# Reading a minibinder interface on a DUF669 protein

Target, a DUF669 domain-containing protein from Planococcaceae: MGFKINFDEENTSKGFELVEEGKYEATILNAKAEVFEGNPNIAFDVEIRSDVNQPHQGAKVLFNTLYLTSTVEEYKENTEKKRNSFLVACGYKGKQNLDLDEVVRNILGKSVLVYIKHKPSKKDPNQKFANVSFVAESKVNPPVPQGPPIVVGDDDLPF

Starting binder, 82 residues: SEELISRLEFFIEKALYFMQNRASMSEEERREMLRQLKNEFEELKGAYLKSPPPVFEPDSPDPEEKVGYYYQFARRVIERLQ

The target site centers on strands bearing aromatic F36, Y67 and F129 and polar E34, N41 and D45, flanked by loop residues F63 and V72 and helical Y75. The binder meets it with helices 1 and 3 and the loop before helix 3. All structures and outcomes here come from computation, not from an assay.

Each variant is compared with the working design, the best so far. Residues belong to the binder unless assigned to the target.

## The helices and their connecting region

What happens with E9H in helix 1 and R75N in helix 3?

Result: Predicted affinity decreases sharply. No reliable pose emerges. E9 had hydrogen-bonded to target S121, and R75 formed a salt bridge with target E34. Neutral asparagine cannot replace that charge pairing, though either mutation could be responsible.

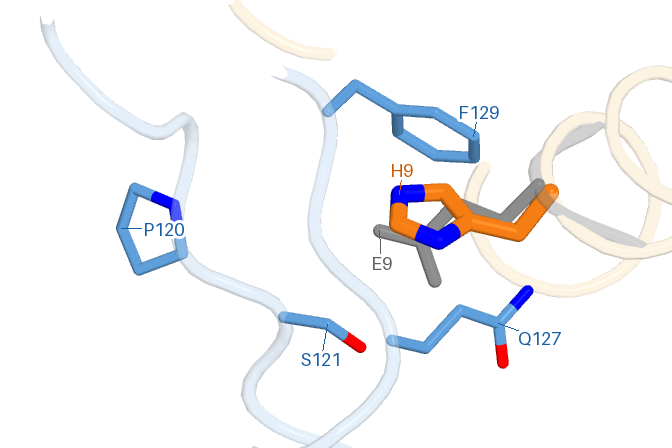
E9H near target S121 and F129, with the old side chain gray, the new one orange and target residues blue. Each close-up shows one of several predicted models, with close polar atoms joined by dashes; the text goes by what most predictions agree on, which may be fewer bonds.

How do G68A and Q72L, both in helix 3, fare?

Result: A large predicted loss. The binder's placement becomes uncertain. G68 only grazed target F36, while Q72 packed against it and hydrogen-bonded to target Y67, a bond leucine's side chain cannot make.

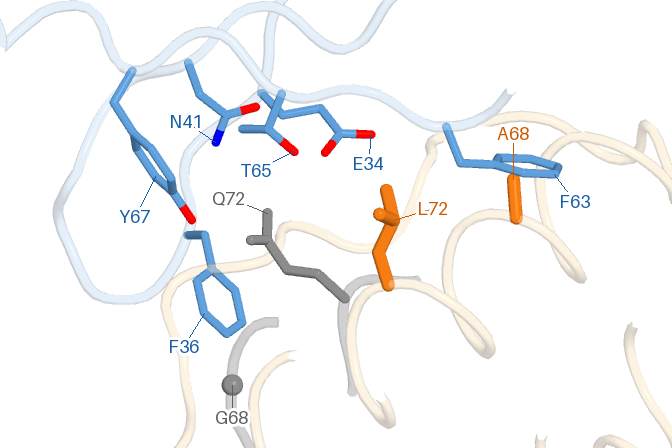
Q72L and G68A near target F36, N41 and Y67.

What about E13L, Y48L and Y70F, one in each helix?

Result: The trio underperforms badly in silico. No dependable complex forms. E13 and Y48 lose the groups that hydrogen-bonded to target Q127 and E37, and Y70, which lay against target F129, loses its hydroxyl. Their separate effects are unknown.

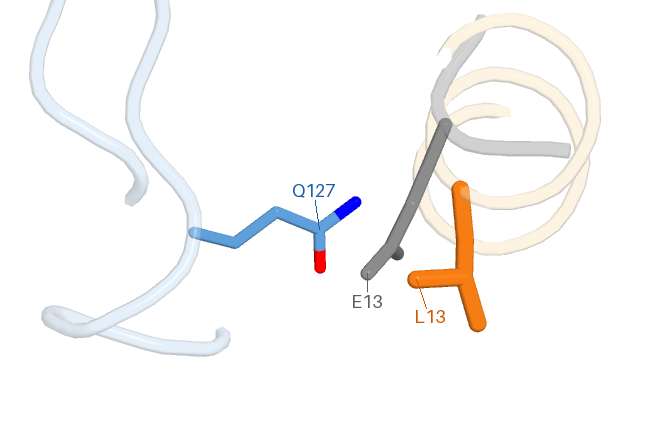
E13L beside target Q127.

What follows from F56W in the loop and Q72Y in helix 3?

Result: The pair is predicted to destabilize the complex greatly. Both original residues touched target F36 and Y67. Larger rings may crowd this shared patch, but there is no trustworthy pose to check.

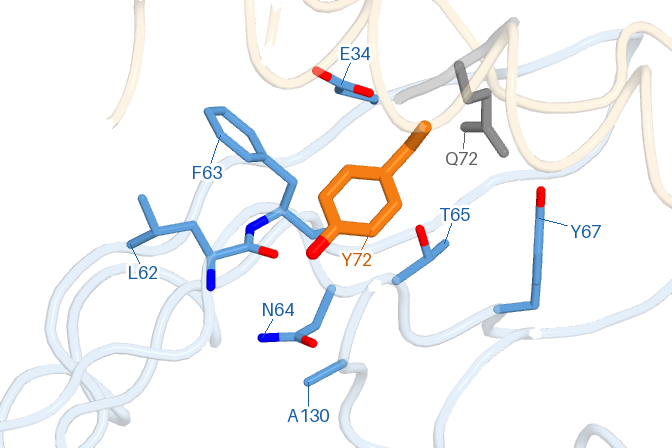
Q72Y near target E34, T65 and Y67.

How does the loop respond to E57I?

Result: Predicted affinity increases. Glutamate packed against target Y75 and hydrogen-bonded to target T79. Isoleucine gives up that bond but touches both V72 and Y75 on the target, suggesting that this patch suits a nonpolar group. Elsewhere, Y69 and Q72 gain hydrogen bonds to target N131 and N41, while E9 loses its bond to target S121. E57I joins the working design.

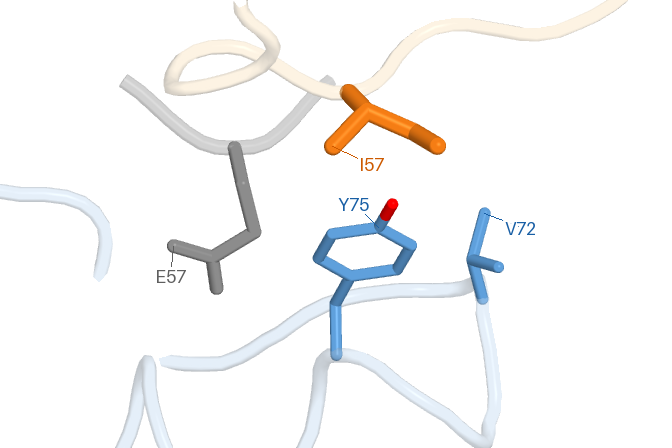
E57I beside target V72 and Y75.

## Helix 1 and the loop

What does E13F do in helix 1?

Result: It is predicted to be very harmful. E13 rested against target Q127. Phenylalanine replaces a charged side chain with a bulky ring, but without a reliable pose the cause is unclear.

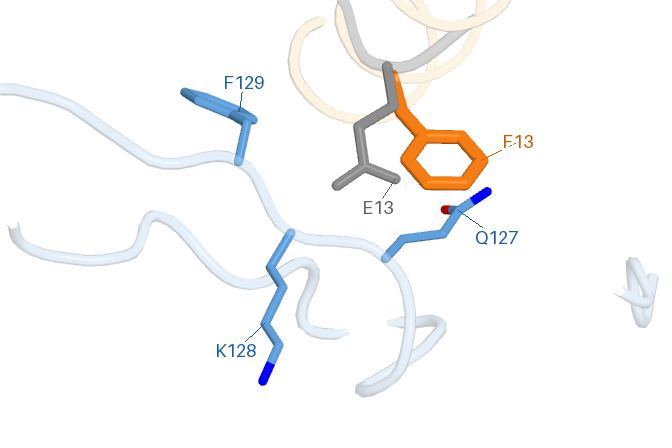
E13F near target Q127, K128 and F129.

And E13F together with D59G in the loop?

Result: Another large predicted loss. The pose is again unresolved. D59 only brushed target K82, and replacing it with flexible glycine does not offset E13F.

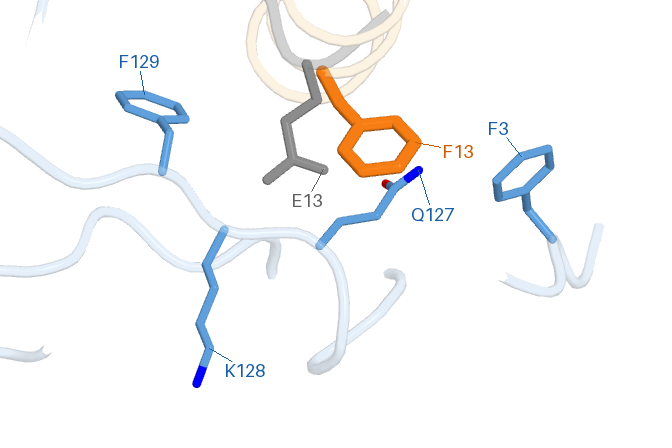
E13F with target F3, Q127, K128 and F129.

How do S6E in helix 1, I57K in the loop and G68A in helix 3 perform?

Result: Predicted affinity falls steeply. The binder shifts, and none of the new residues keeps a steady target contact. I57 had packed against target V72 and Y75, which may suit a charged lysine poorly. I12 also leaves target F129, and F56 leaves target E37 and Y67.

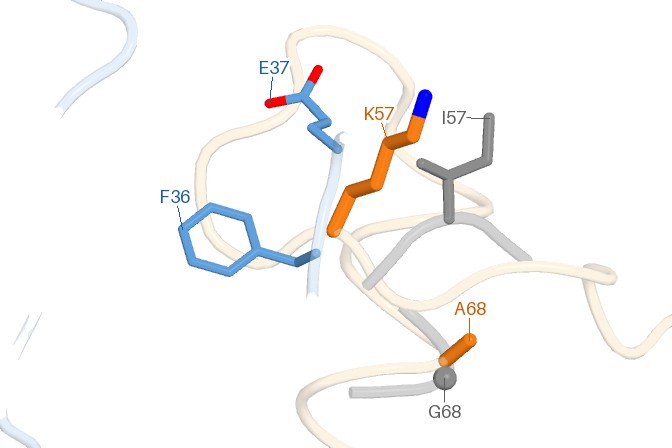
I57K and G68A, shown with target F36 and E37.

## Helix 3 and its neighbors

What is the effect of R80Y, near the end of helix 3?

Result: It underperforms in silico. Arginine both packed against target F63 and formed a salt bridge with target D45. Tyrosine keeps only the packing, so the charge probably matters. Q72 also loses its bond to target N41.

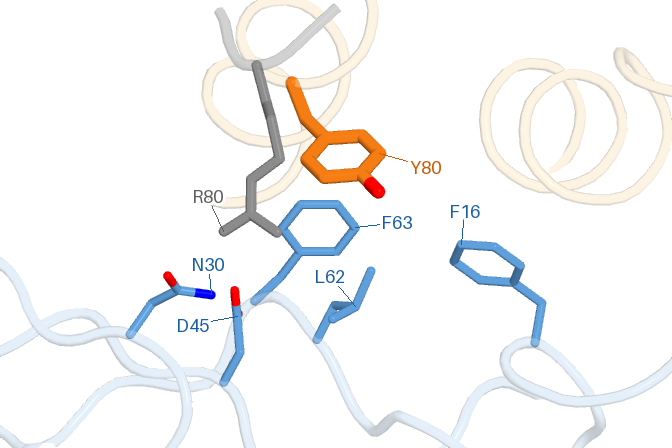
R80Y near target D45 and F63.

What comes of I57A in the loop with F73M in helix 3?

Result: A predicted gain. Alanine still reaches target V72 and Y75, and S60 now packs against that tyrosine too. F73 touched target F63 and F129, whereas methionine keeps only the latter. A smaller residue and a more flexible one may let the surfaces settle together, though neither is tested alone. Both are carried forward.

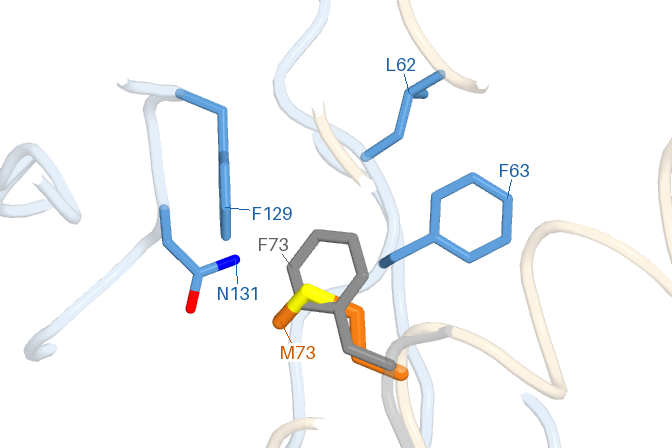
F73M near target F63, F129 and N131.

Do E64D and V77I in helix 3 change anything?

Result: They are predicted to be harmless, with no clear gain. Neither acid at position 64 holds a steady target contact, and isoleucine meets target F63 as valine did. The working design stays as it is.

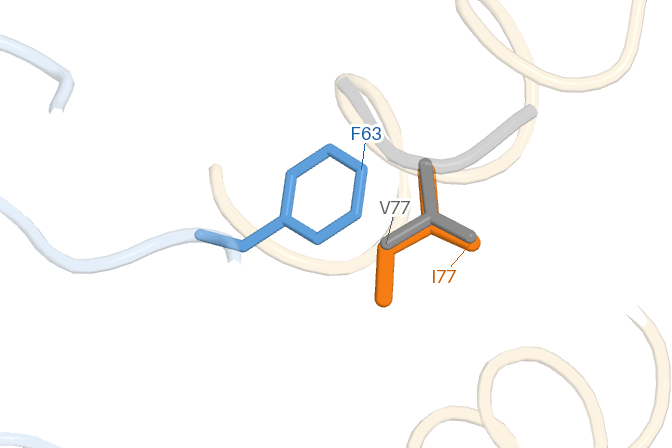
V77I beside target F63.

What about L16I in helix 1, with Q72M and R80L in helix 3?

Result: They are predicted to destabilize the complex severely. No reliable pose remains. L16 lay against target F63 and F129, and isoleucine branches differently. The other mutations remove the groups that bonded Q72 to target N41 and Y67, and R80 to target D45.

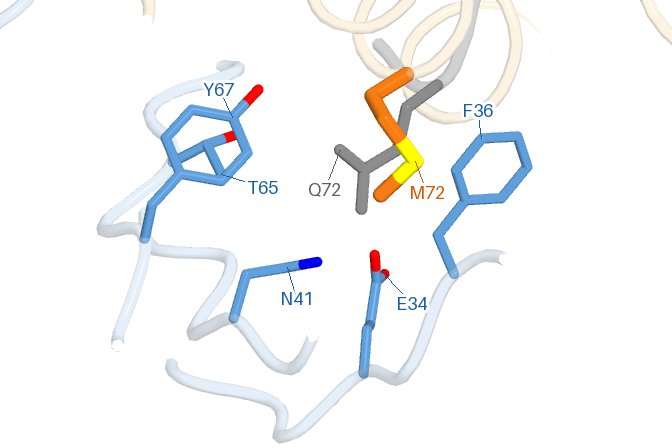
Q72M near target F36, N41 and Y67.

## The aromatic patches

How does F56W in the loop fare with Y71F and Q72Y in helix 3?

Result: The variant underperforms by a wide margin in silico. W56 keeps most of phenylalanine's partners but loses target E37, and F71 still touches target F36. Y72 hydrogen-bonds to target E34 instead of target N41 and Y67, which may be a poor exchange.

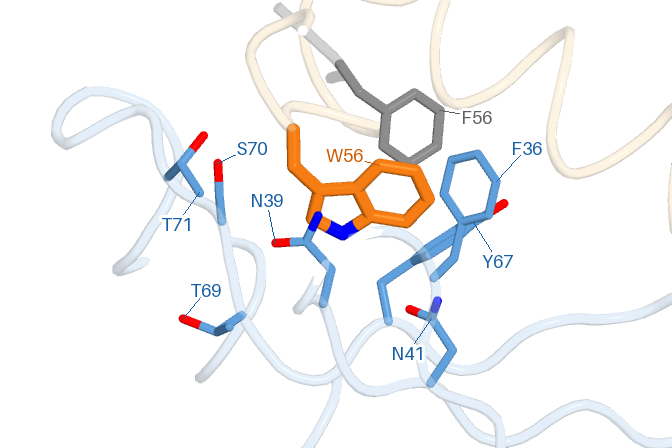
F56W near target F36, N39 and Y67.

What does M19L do in helix 1?

Result: Predicted affinity is essentially unchanged. Leucine packs against target F63 just as methionine did, so either greasy side chain seems adequate. The working design keeps methionine.

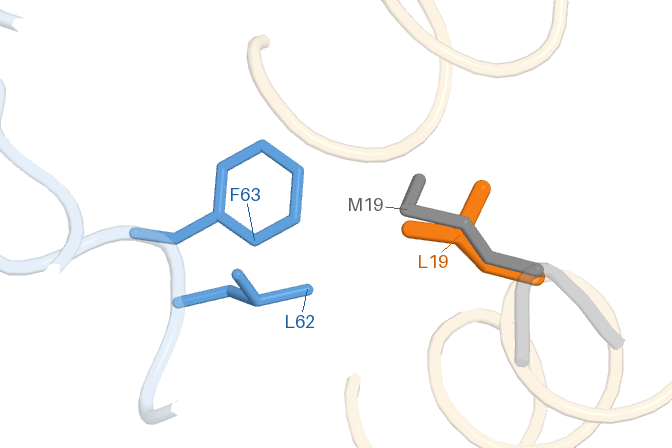
M19L beside target L62 and F63.

What happens with F56Q in the loop and Y71M in helix 3?

Result: The pair is predicted to be very harmful. F56 had nestled against target F36, E37, N39 and Y67, and Y71 against target F36. Their replacements only skim the surface, and A57 leaves target Y75. Removing both rings probably costs too much packing.

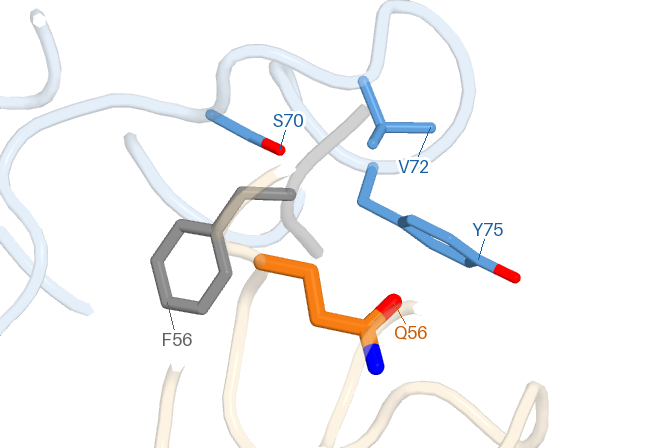
F56Q near target S70, V72 and Y75.

How do E13F and M19L in helix 1 combine with E64D in helix 3?

Result: The combination outperforms the working design in silico. F13 trades glutamate's hydrogen bond to the target K128 backbone for packing against that residue, and still touches target Q127. L19 stays on target F63, D64 has no steady partner, and D59 gains a salt bridge with target K82. All three mutations are kept, with no single one earning the credit. The contacts do not explain why E13F fared so badly earlier, but its surroundings, including positions 57 and 73, now differ.

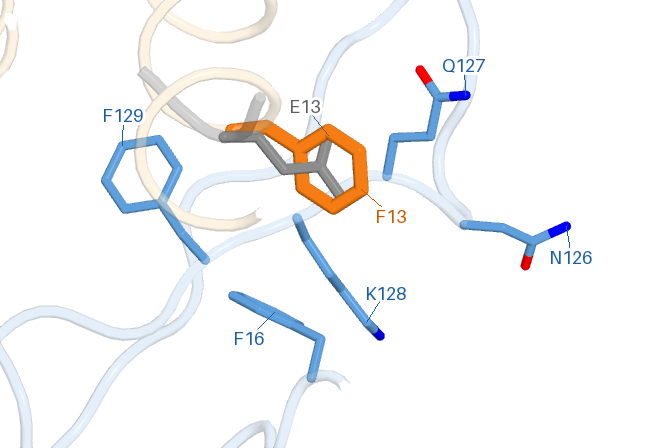
E13F near target Q127, K128 and F129.

What does F56W do alone in the loop?

Result: Predicted affinity decreases. Phenylalanine's packing against target F36, E37, N39 and Y67 gives way to glancing contacts, and D59 loses its salt bridge with target K82. The larger ring appears to fit poorly, so F56 stays.

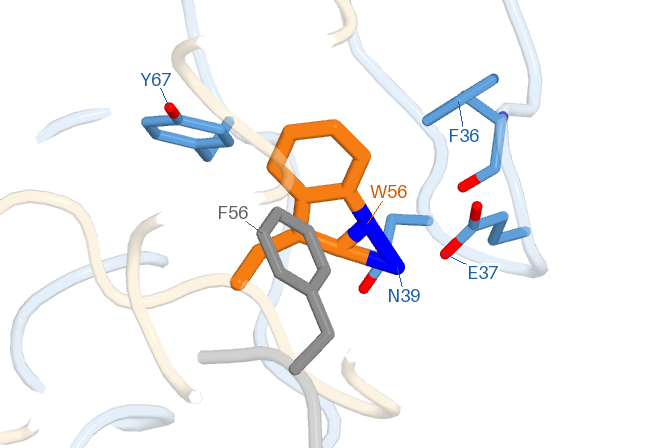
F56W near target F36, E37, N39 and Y67.

## What the target wants

The best design carries E13F, M19L, E57A, E64D and F73M. It far outperforms the start in silico, with a confidently predicted interface.

Final binder: SEELISRLEFFIFKALYFLQNRASMSEEERREMLRQLKNEFEELKGAYLKSPPPVFAPDSPDPDEKVGYYYQMARRVIERLQ

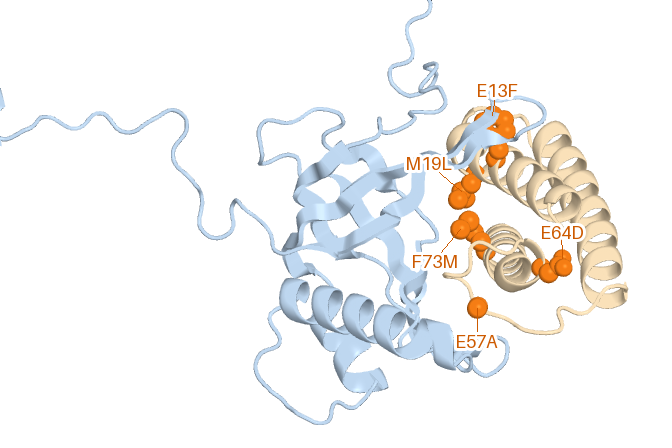
The final complex, with the target pale blue, the binder pale orange and changed side chains as orange spheres.

In the loop, the predictions favor phenylalanine at 56, against target F36 and Y67, and a nonpolar residue at 57, where alanine suffices against target V72 and Y75.

On helix 3, they favor Y71 against target F36, glutamine at 72 bonding to target N41 and Y67, and arginine at 80 pairing with target D45. R75 and the untested R76 pair with target E34. Hydrophobic residues at 12, 16, 19, 73 and 77 cover target F63 and F129, with some latitude at 19 and 77. Phenylalanine at 13 is favored only in the final combination.

The predictions argue against tryptophan at 56 and against removing the charge at 80. They also disfavor replacing Q72 or R75, putting lysine at 57, or stripping the rings from 56 and 71, although those changes were tried only in combinations.